Interviewer: What chemical problem does this site on Roseibium acylphosphatase pose?

Designer: It is a largely helical surface where hydrophobic side chains lie beside serines and charged residues. A binder has to cover the greasy parts without stranding polar groups. All structures and binding outcomes here are computer predictions, not measurements.

Interviewer: The target sequence is: MAEERAVHIMVMGRVQGVGYRKWLAKRASSLGLSGWARNLSDGAVEAVLSGPSATVKALLIAAREGPPNALVQEVKVIDEVPLVYGSFEVRETV

The starting minibinder is: MSLSELKSKIMSYLIKFVDENDPSEEAILIMAKFMFPLSDLAEEGDKFTEEKFDKLLEDFREKMLKKAKPELFEKIEELKKKIKEVGKKFFQ

Predicted complex (target, then binder):
Amino acid sequence: MAEERAVHIMVMGRVQGVGYRKWLAKRASSLGLSGWARNLSDGAVEAVLSGPSATVKALLIAAREGPPNALVQEVKVIDEVPLVYGSFEVRETV
Amino acid sequence: MSLSELKSKIMSYLIKFVDENDPSEEAILIMAKFMFPLSDLAEEGDKFTEEKFDKLLEDFREKMLKKAKPELFEKIEELKKKIKEVGKKFFQ
Repeated sequence: MAEERAVHIMVMGRVQGVGYRKWLAKRASSLGLSGWARNLSDGAVEAVLSGPSATVKALLIAAREGPPNALVQEVKVIDEVPLVYGSFEVRETV
Repeated sequence: MSLSELKSKIMSYLIKFVDENDPSEEAILIMAKFMFPLSDLAEEGDKFTEEKFDKLLEDFREKMLKKAKPELFEKIEELKKKIKEVGKKFFQ
């Protein structure tokens, strides 16, 4: 029985304007993860990754690299949150 | 069998193997390094062939065998066989 979890994360660095949200959504979809990603006004990318614990961990590891033009300085897990279902979404900047 | 079903069945086998035999970050990364190019290739439609799928699967097998202790070799071969069988169903 695969354990599922959802994590709320912040990605800091040169991570906006480099295709990070779309990249993250594509990788999440490849792993069958639900959740969302959005840009914050302070320059960070905020996301929720939801699904089997092993696949959440796989995406957290991959998120440290990001797309080719990104310079990821930190991927911080803020908290565990309630599970999210459905397709992984790219949300509007806040 | 749809592409969504193919990916789901493969992920199920990979997660079960990792959880039961090798939950290390290295094994999880090898799993992702198989699934990412598989998903990218599948988006190419007609260019997604059984030959290309088998090549990705062999690369995954080699990486897992390189890191694994000998006691896991048979289980890795069993995992590969299960994934290959799902691929055969998808491509028939």

The first step combines E25→R and F36→I. Binder E25 rests against target K57 and I61, and binder F36 against target R27, S30, L31 and A62. What's the predicted effect on binding?

Designer: Negative, and strongly so. No reliable bound arrangement emerges. Arginine may be repelled by target K57, and isoleucine may cover less than the ring, but their effects can't be separated. The starting design stays.

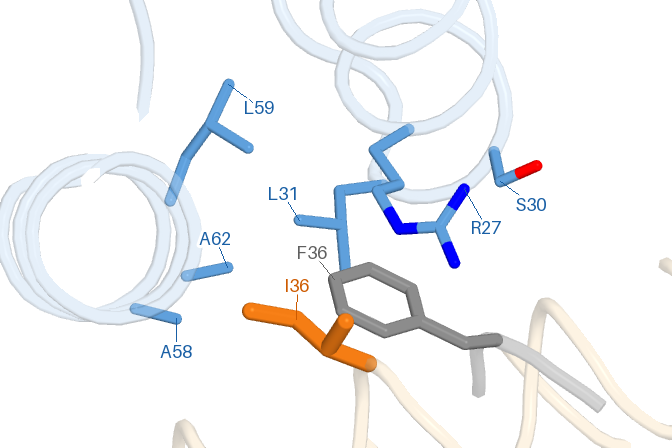
F36→I beside target R27, S30, L31 and A62, with the old side chain gray, the new one orange and target residues blue. Throughout, dashed lines are the polar contacts of just the one model drawn; the description keeps to bonds found in a majority of the models.

Interviewer: Next come F36→D and S39→N. Binder F36 covers that same patch, and S39 hydrogen-bonds to target S30. Is this variant predicted to bind worse than the running best?

Designer: Yes, far worse, again without a dependable placement. Burying a charge against target L31 is probably costly, though the asparagine could also contribute. Neither is kept.

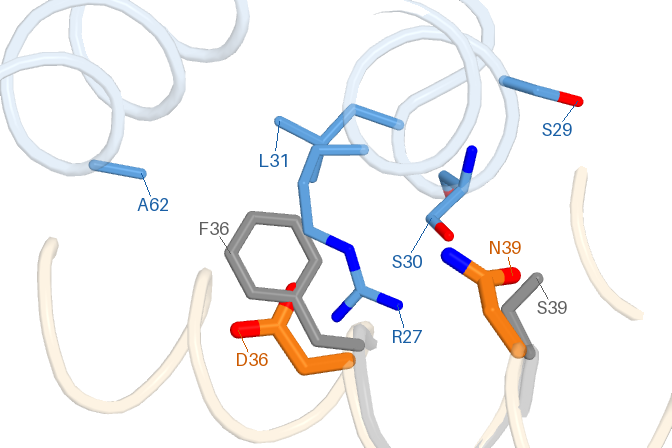
F36→D and S39→N laid onto the earlier design's pose, near target R27, S30 and L31.

Interviewer: Now A27→L in the binder's second helix and G45→L in a loop, where neither residue steadily touches the target. Is complex formation favoured or disfavoured?

Designer: Strongly favoured in the prediction, so this becomes the running best. Neither leucine makes steady contact, yet the interface shifts. Binder V18 meets target A54, binder L29 meets target A62, and binder K33 forms a salt bridge with target E65. Binder I15, E25 and S39 each lose an interaction. The leucines may adjust the binder's own packing, but that is an inference.

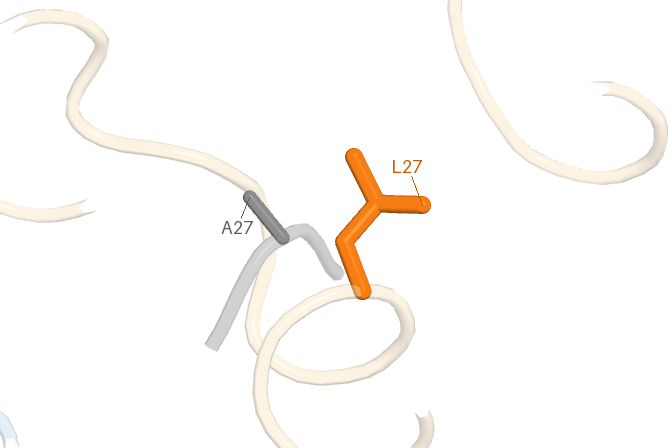
A27→L, with no target residue close enough to draw.

Interviewer: M11→R changes a first-helix methionine that lies against target L31. If I'm deciding whether to order it, should I expect better or worse binding than the running best?

Designer: Better; predicted binding improves, and it is carried forward. R11 touches target L31 and also G32, while binder I15 regains target T55. Arginine's long hydrocarbon stem can plausibly do methionine's packing while carrying a polar tip further out.

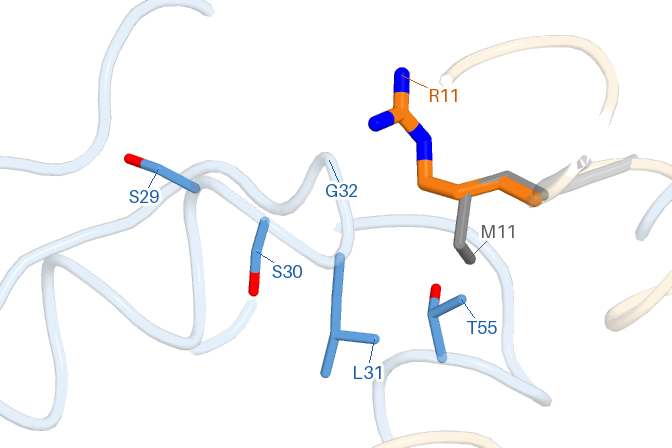
M11→R near target S30, L31 and G32.

Interviewer: Take R11→V with M35→N. Binder R11 touches target L31 and G32, and M35, on the second helix, touches L31 too. I'm curious whether this leaves the target bound more firmly.

Designer: No, much less firmly by the prediction, so both are dropped. V11 reaches only target L31. N35 keeps that contact and hydrogen-bonds to target S30, but binder S39 stops packing against S30. Both side chains shrink, which may leave L31 poorly covered.

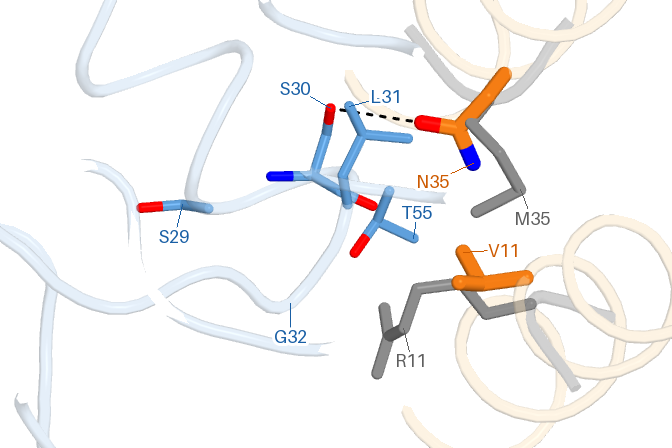
R11→V and M35→N near target S30, L31 and G32.

Interviewer: What about K7→M and E58→D, in the binder's first and third helices? Neither position has a steady target contact. Would the variant lose grip?

Designer: No, its predicted grip tightens, making it the running best. The new residues make no steady contact either, so contacts don't explain the gain. In this design, binder R11 also hydrogen-bonds to the backbone of target S30.

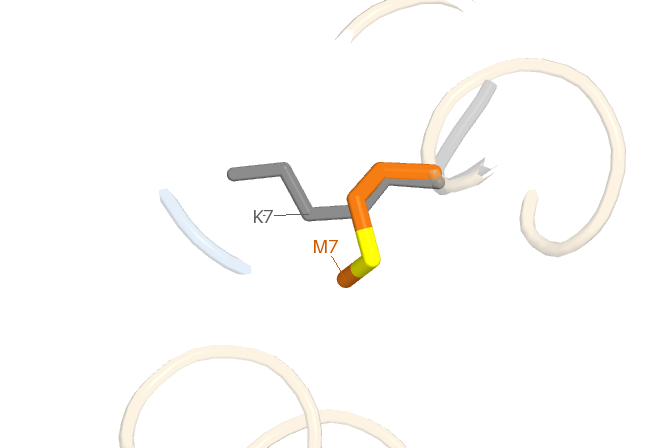
K7→M, with no target residue within drawing range.

Interviewer: This step is M35→N alone, changing the methionine against target L31. What's the computed effect?

Designer: Negative, by a wide margin, so M35 stays. Asparagine again touches target L31 and bonds to S30. However, binder R11 loses its backbone hydrogen bond, and binder I15 loses target A54 and T55. The new polar bond apparently can't replace methionine's hydrophobic packing, which may also position the neighbouring helix.

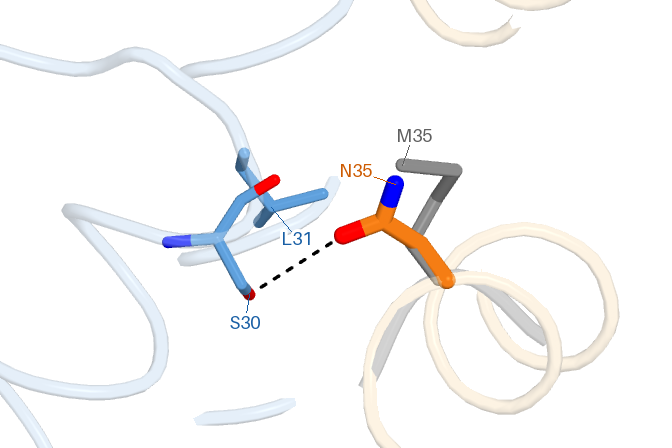
M35→N beside target S30 and L31.

Interviewer: V18→I enlarges a first-helix residue that sits against target A54. Is it worse at binding than the running best?

Designer: No, they're predicted to be comparable. Isoleucine touches the same alanine, and its extra carbon seems to find nothing more to cover. V18 remains.

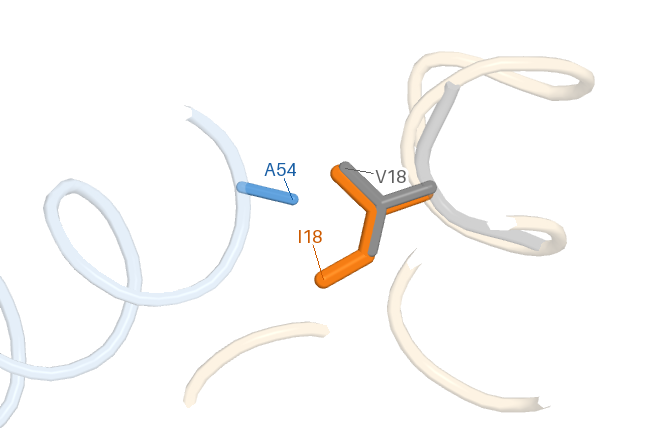
V18→I beside target A54.

Interviewer: Now R11→V by itself. The arginine bonds to target S30's backbone and lies against L31 and G32. Is complex formation favoured or disfavoured?

Designer: Disfavoured in the model, so R11 stays. Valine keeps only target L31. It is short and has no side-chain hydrogen-bond donor, which probably explains the loss.

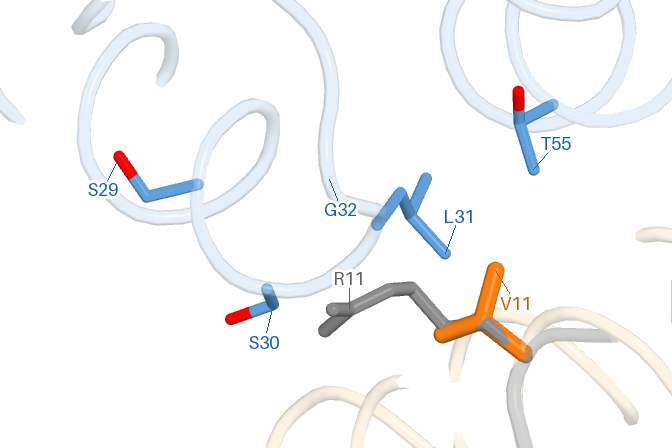
R11→V near target S30, L31 and G32.

Interviewer: Consider I15→A with D54→N. Binder I15 nestles against target P52, A54 and T55, while binder D54, in the third helix, has no steady contact. Before I order it, would it bind better or worse?

Designer: Worse; predicted binding drops, and neither is kept. A15 only grazes target A54 and T55, and N54 makes no steady contact. Binder R11 gains a bond to target S29's backbone, but that doesn't compensate. Lost hydrophobic bulk is the likely cause, though the pair isn't separated.

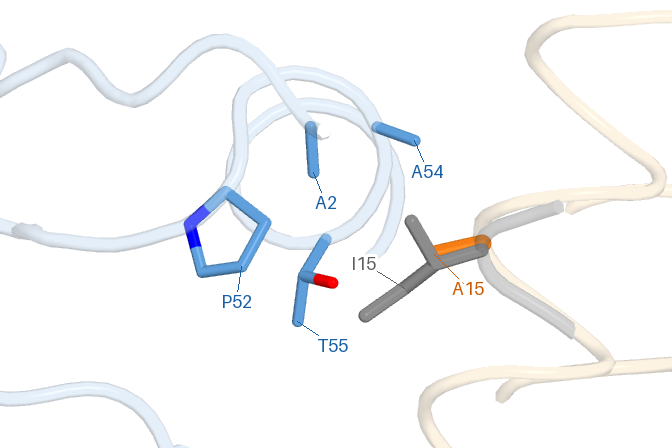
I15→A near target A2, P52, A54 and T55.

Interviewer: R11→F and S39→Y replace two binder residues that hydrogen-bond to target S30. Do the rings leave the target bound more firmly?

Designer: No, far less firmly in the prediction, with no trustworthy complex. Phenylalanine can't make arginine's bond, and tyrosine may be too large for serine's place. Either could be responsible, and both are discarded.

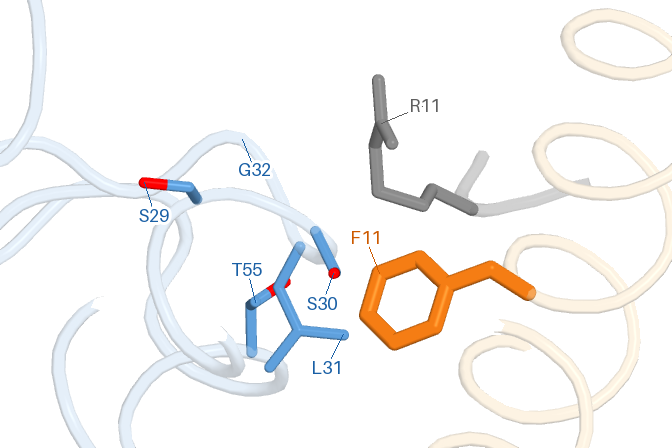
R11→F near target S29, S30, L31 and G32.

Interviewer: Next, S8→A joins M35→N. Binder S8, in the first helix, has no steady contact, and M35 leans on target L31. Would this variant lose grip?

Designer: Yes, its predicted grip loosens greatly, so it is set aside. A8 makes no steady contact, N35 bonds to target S30, and binder R11 and I15 suffer the same losses as with M35→N alone. That points to the asparagine.

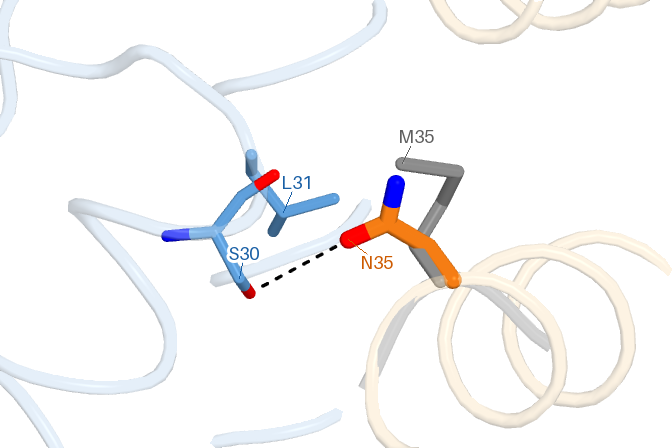
M35→N next to target S30 and L31.

Interviewer: Then D22→Q with F36→D. Binder D22, in a loop, only brushes target K57, while F36 covers target R27, S30, L31 and A62. What's the modelled effect?

Designer: Negative, and the running best stands. Q22 has no steady contact. D36 forms a salt bridge with target R27 and bonds to S30, but gives up L31 and A62. Binder M35 picks up target S30, while binder S39 loses its hydrogen bond, D40 its bridge to target R27, and E43 its bridge to target K26. The aspartate may be competing for its neighbours' partners while leaving hydrophobic surface bare, though D22→Q could contribute.

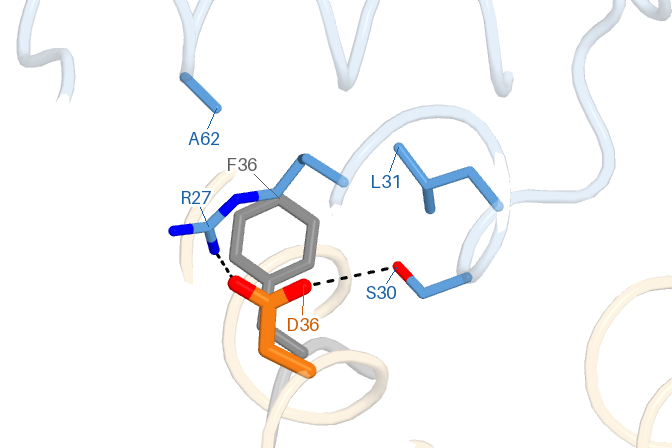
F36→D among target R27, S30, L31 and A62.

Interviewer: F73→Y is in the binder's fourth helix, with no steady target contact. Is it worse than the running best?

Designer: No, predicted binding is about the same. Tyrosine makes no steady contact either, so its hydroxyl presumably matters little. F73 is retained.

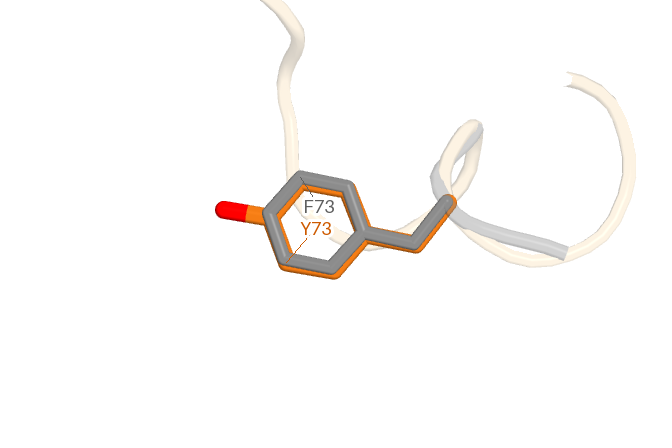
F73→Y, with no target residue near enough to show.

Interviewer: Now R11→Y and D40→Q. Binder R11 contacts target S30, L31 and G32, and D40 forms salt bridges with target K26 and R27. Is complex formation favoured or disfavoured?

Designer: Heavily disfavoured in the prediction, which finds no convincing bound position. Glutamine lacks the charge for those bridges, and a rigid ring may not follow arginine's path. Their shares are unknown, and neither is carried forward.

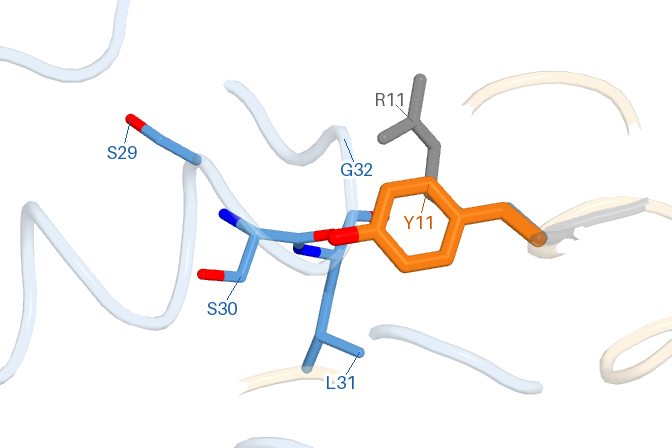
R11→Y laid onto the earlier design's pose, near target S30, L31 and G32.

Interviewer: R11→E reverses the charge of the binder residue lying along target L31 and G32 and bonding to S30's backbone. If I ordered it, would it bind better or worse?

Designer: Much worse; predicted binding falls steeply, and R11 stays. Glutamate only skims target L31, G32 and T55. Binder I15 loses target T55, and binder F36 loses target S30. Backbone carbonyls near a helix's end generally suit a positive hydrogen-bond donor, so a shorter, negative side chain is probably mismatched here.

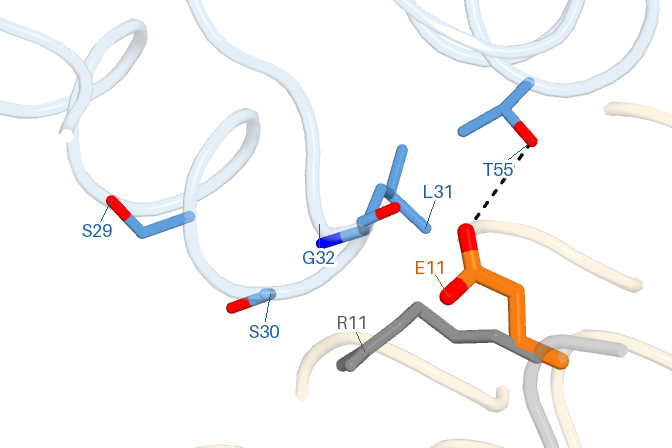
R11→E near target S30, L31, G32 and T55.

Interviewer: Which design is best overall?

Designer: The one carrying K7→M, M11→R, A27→L, G45→L and E58→D. It is predicted to bind far better than the start, with a confidently modelled interface.

Its sequence is: MSLSELMSKIRSYLIKFVDENDPSEELILIMAKFMFPLSDLAEELDKFTEEKFDKLLDDFREKMLKKAKPELFEKIEELKKKIKEVGKKFFQ

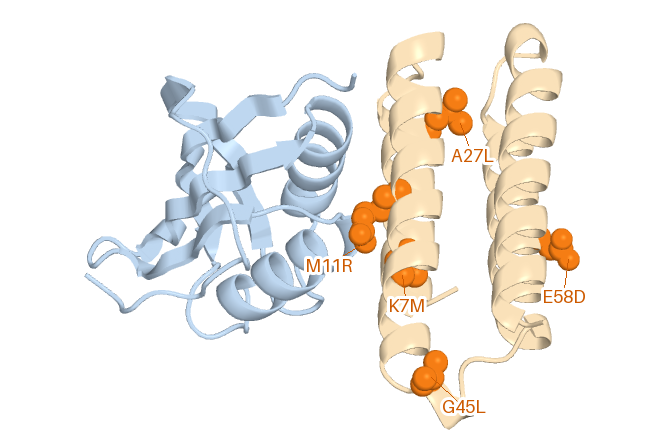
The whole final complex, with the target pale blue, the binder pale orange and side chains that differ from the start as orange spheres.

Interviewer: So what does this target want from a binder?

Designer: The predictions favour hydrophobic cover for target L31 from binder M35 and F36. At binder position 11 they favour arginine, long enough to pack there and donate a hydrogen bond to target S30's backbone. Position 35 and position 11 have the clearest evidence, from single mutations.

Binder I15 adds bulk against target P52, A54 and T55, and valine or isoleucine serves at 18. Binder I28 and L29 cover the surface around target I61.

Around the edge, the modelled interface pairs opposite charges: binder D40 and E43 with target K26, D40 with target R27, binder E25 with target R64, and binder K33 with target E65. The small binder S39 bonds to target S30. The leucines at binder 27 and 45, and M7 with D58, are favoured as pairs despite making no steady contact.

The predictions argue against short or acidic side chains at binder position 11 and, less certainly, against rings there, trimming I15 or replacing F36. They especially disfavour asparagine at 35, where gaining a hydrogen bond appears to cost more packing than it is worth.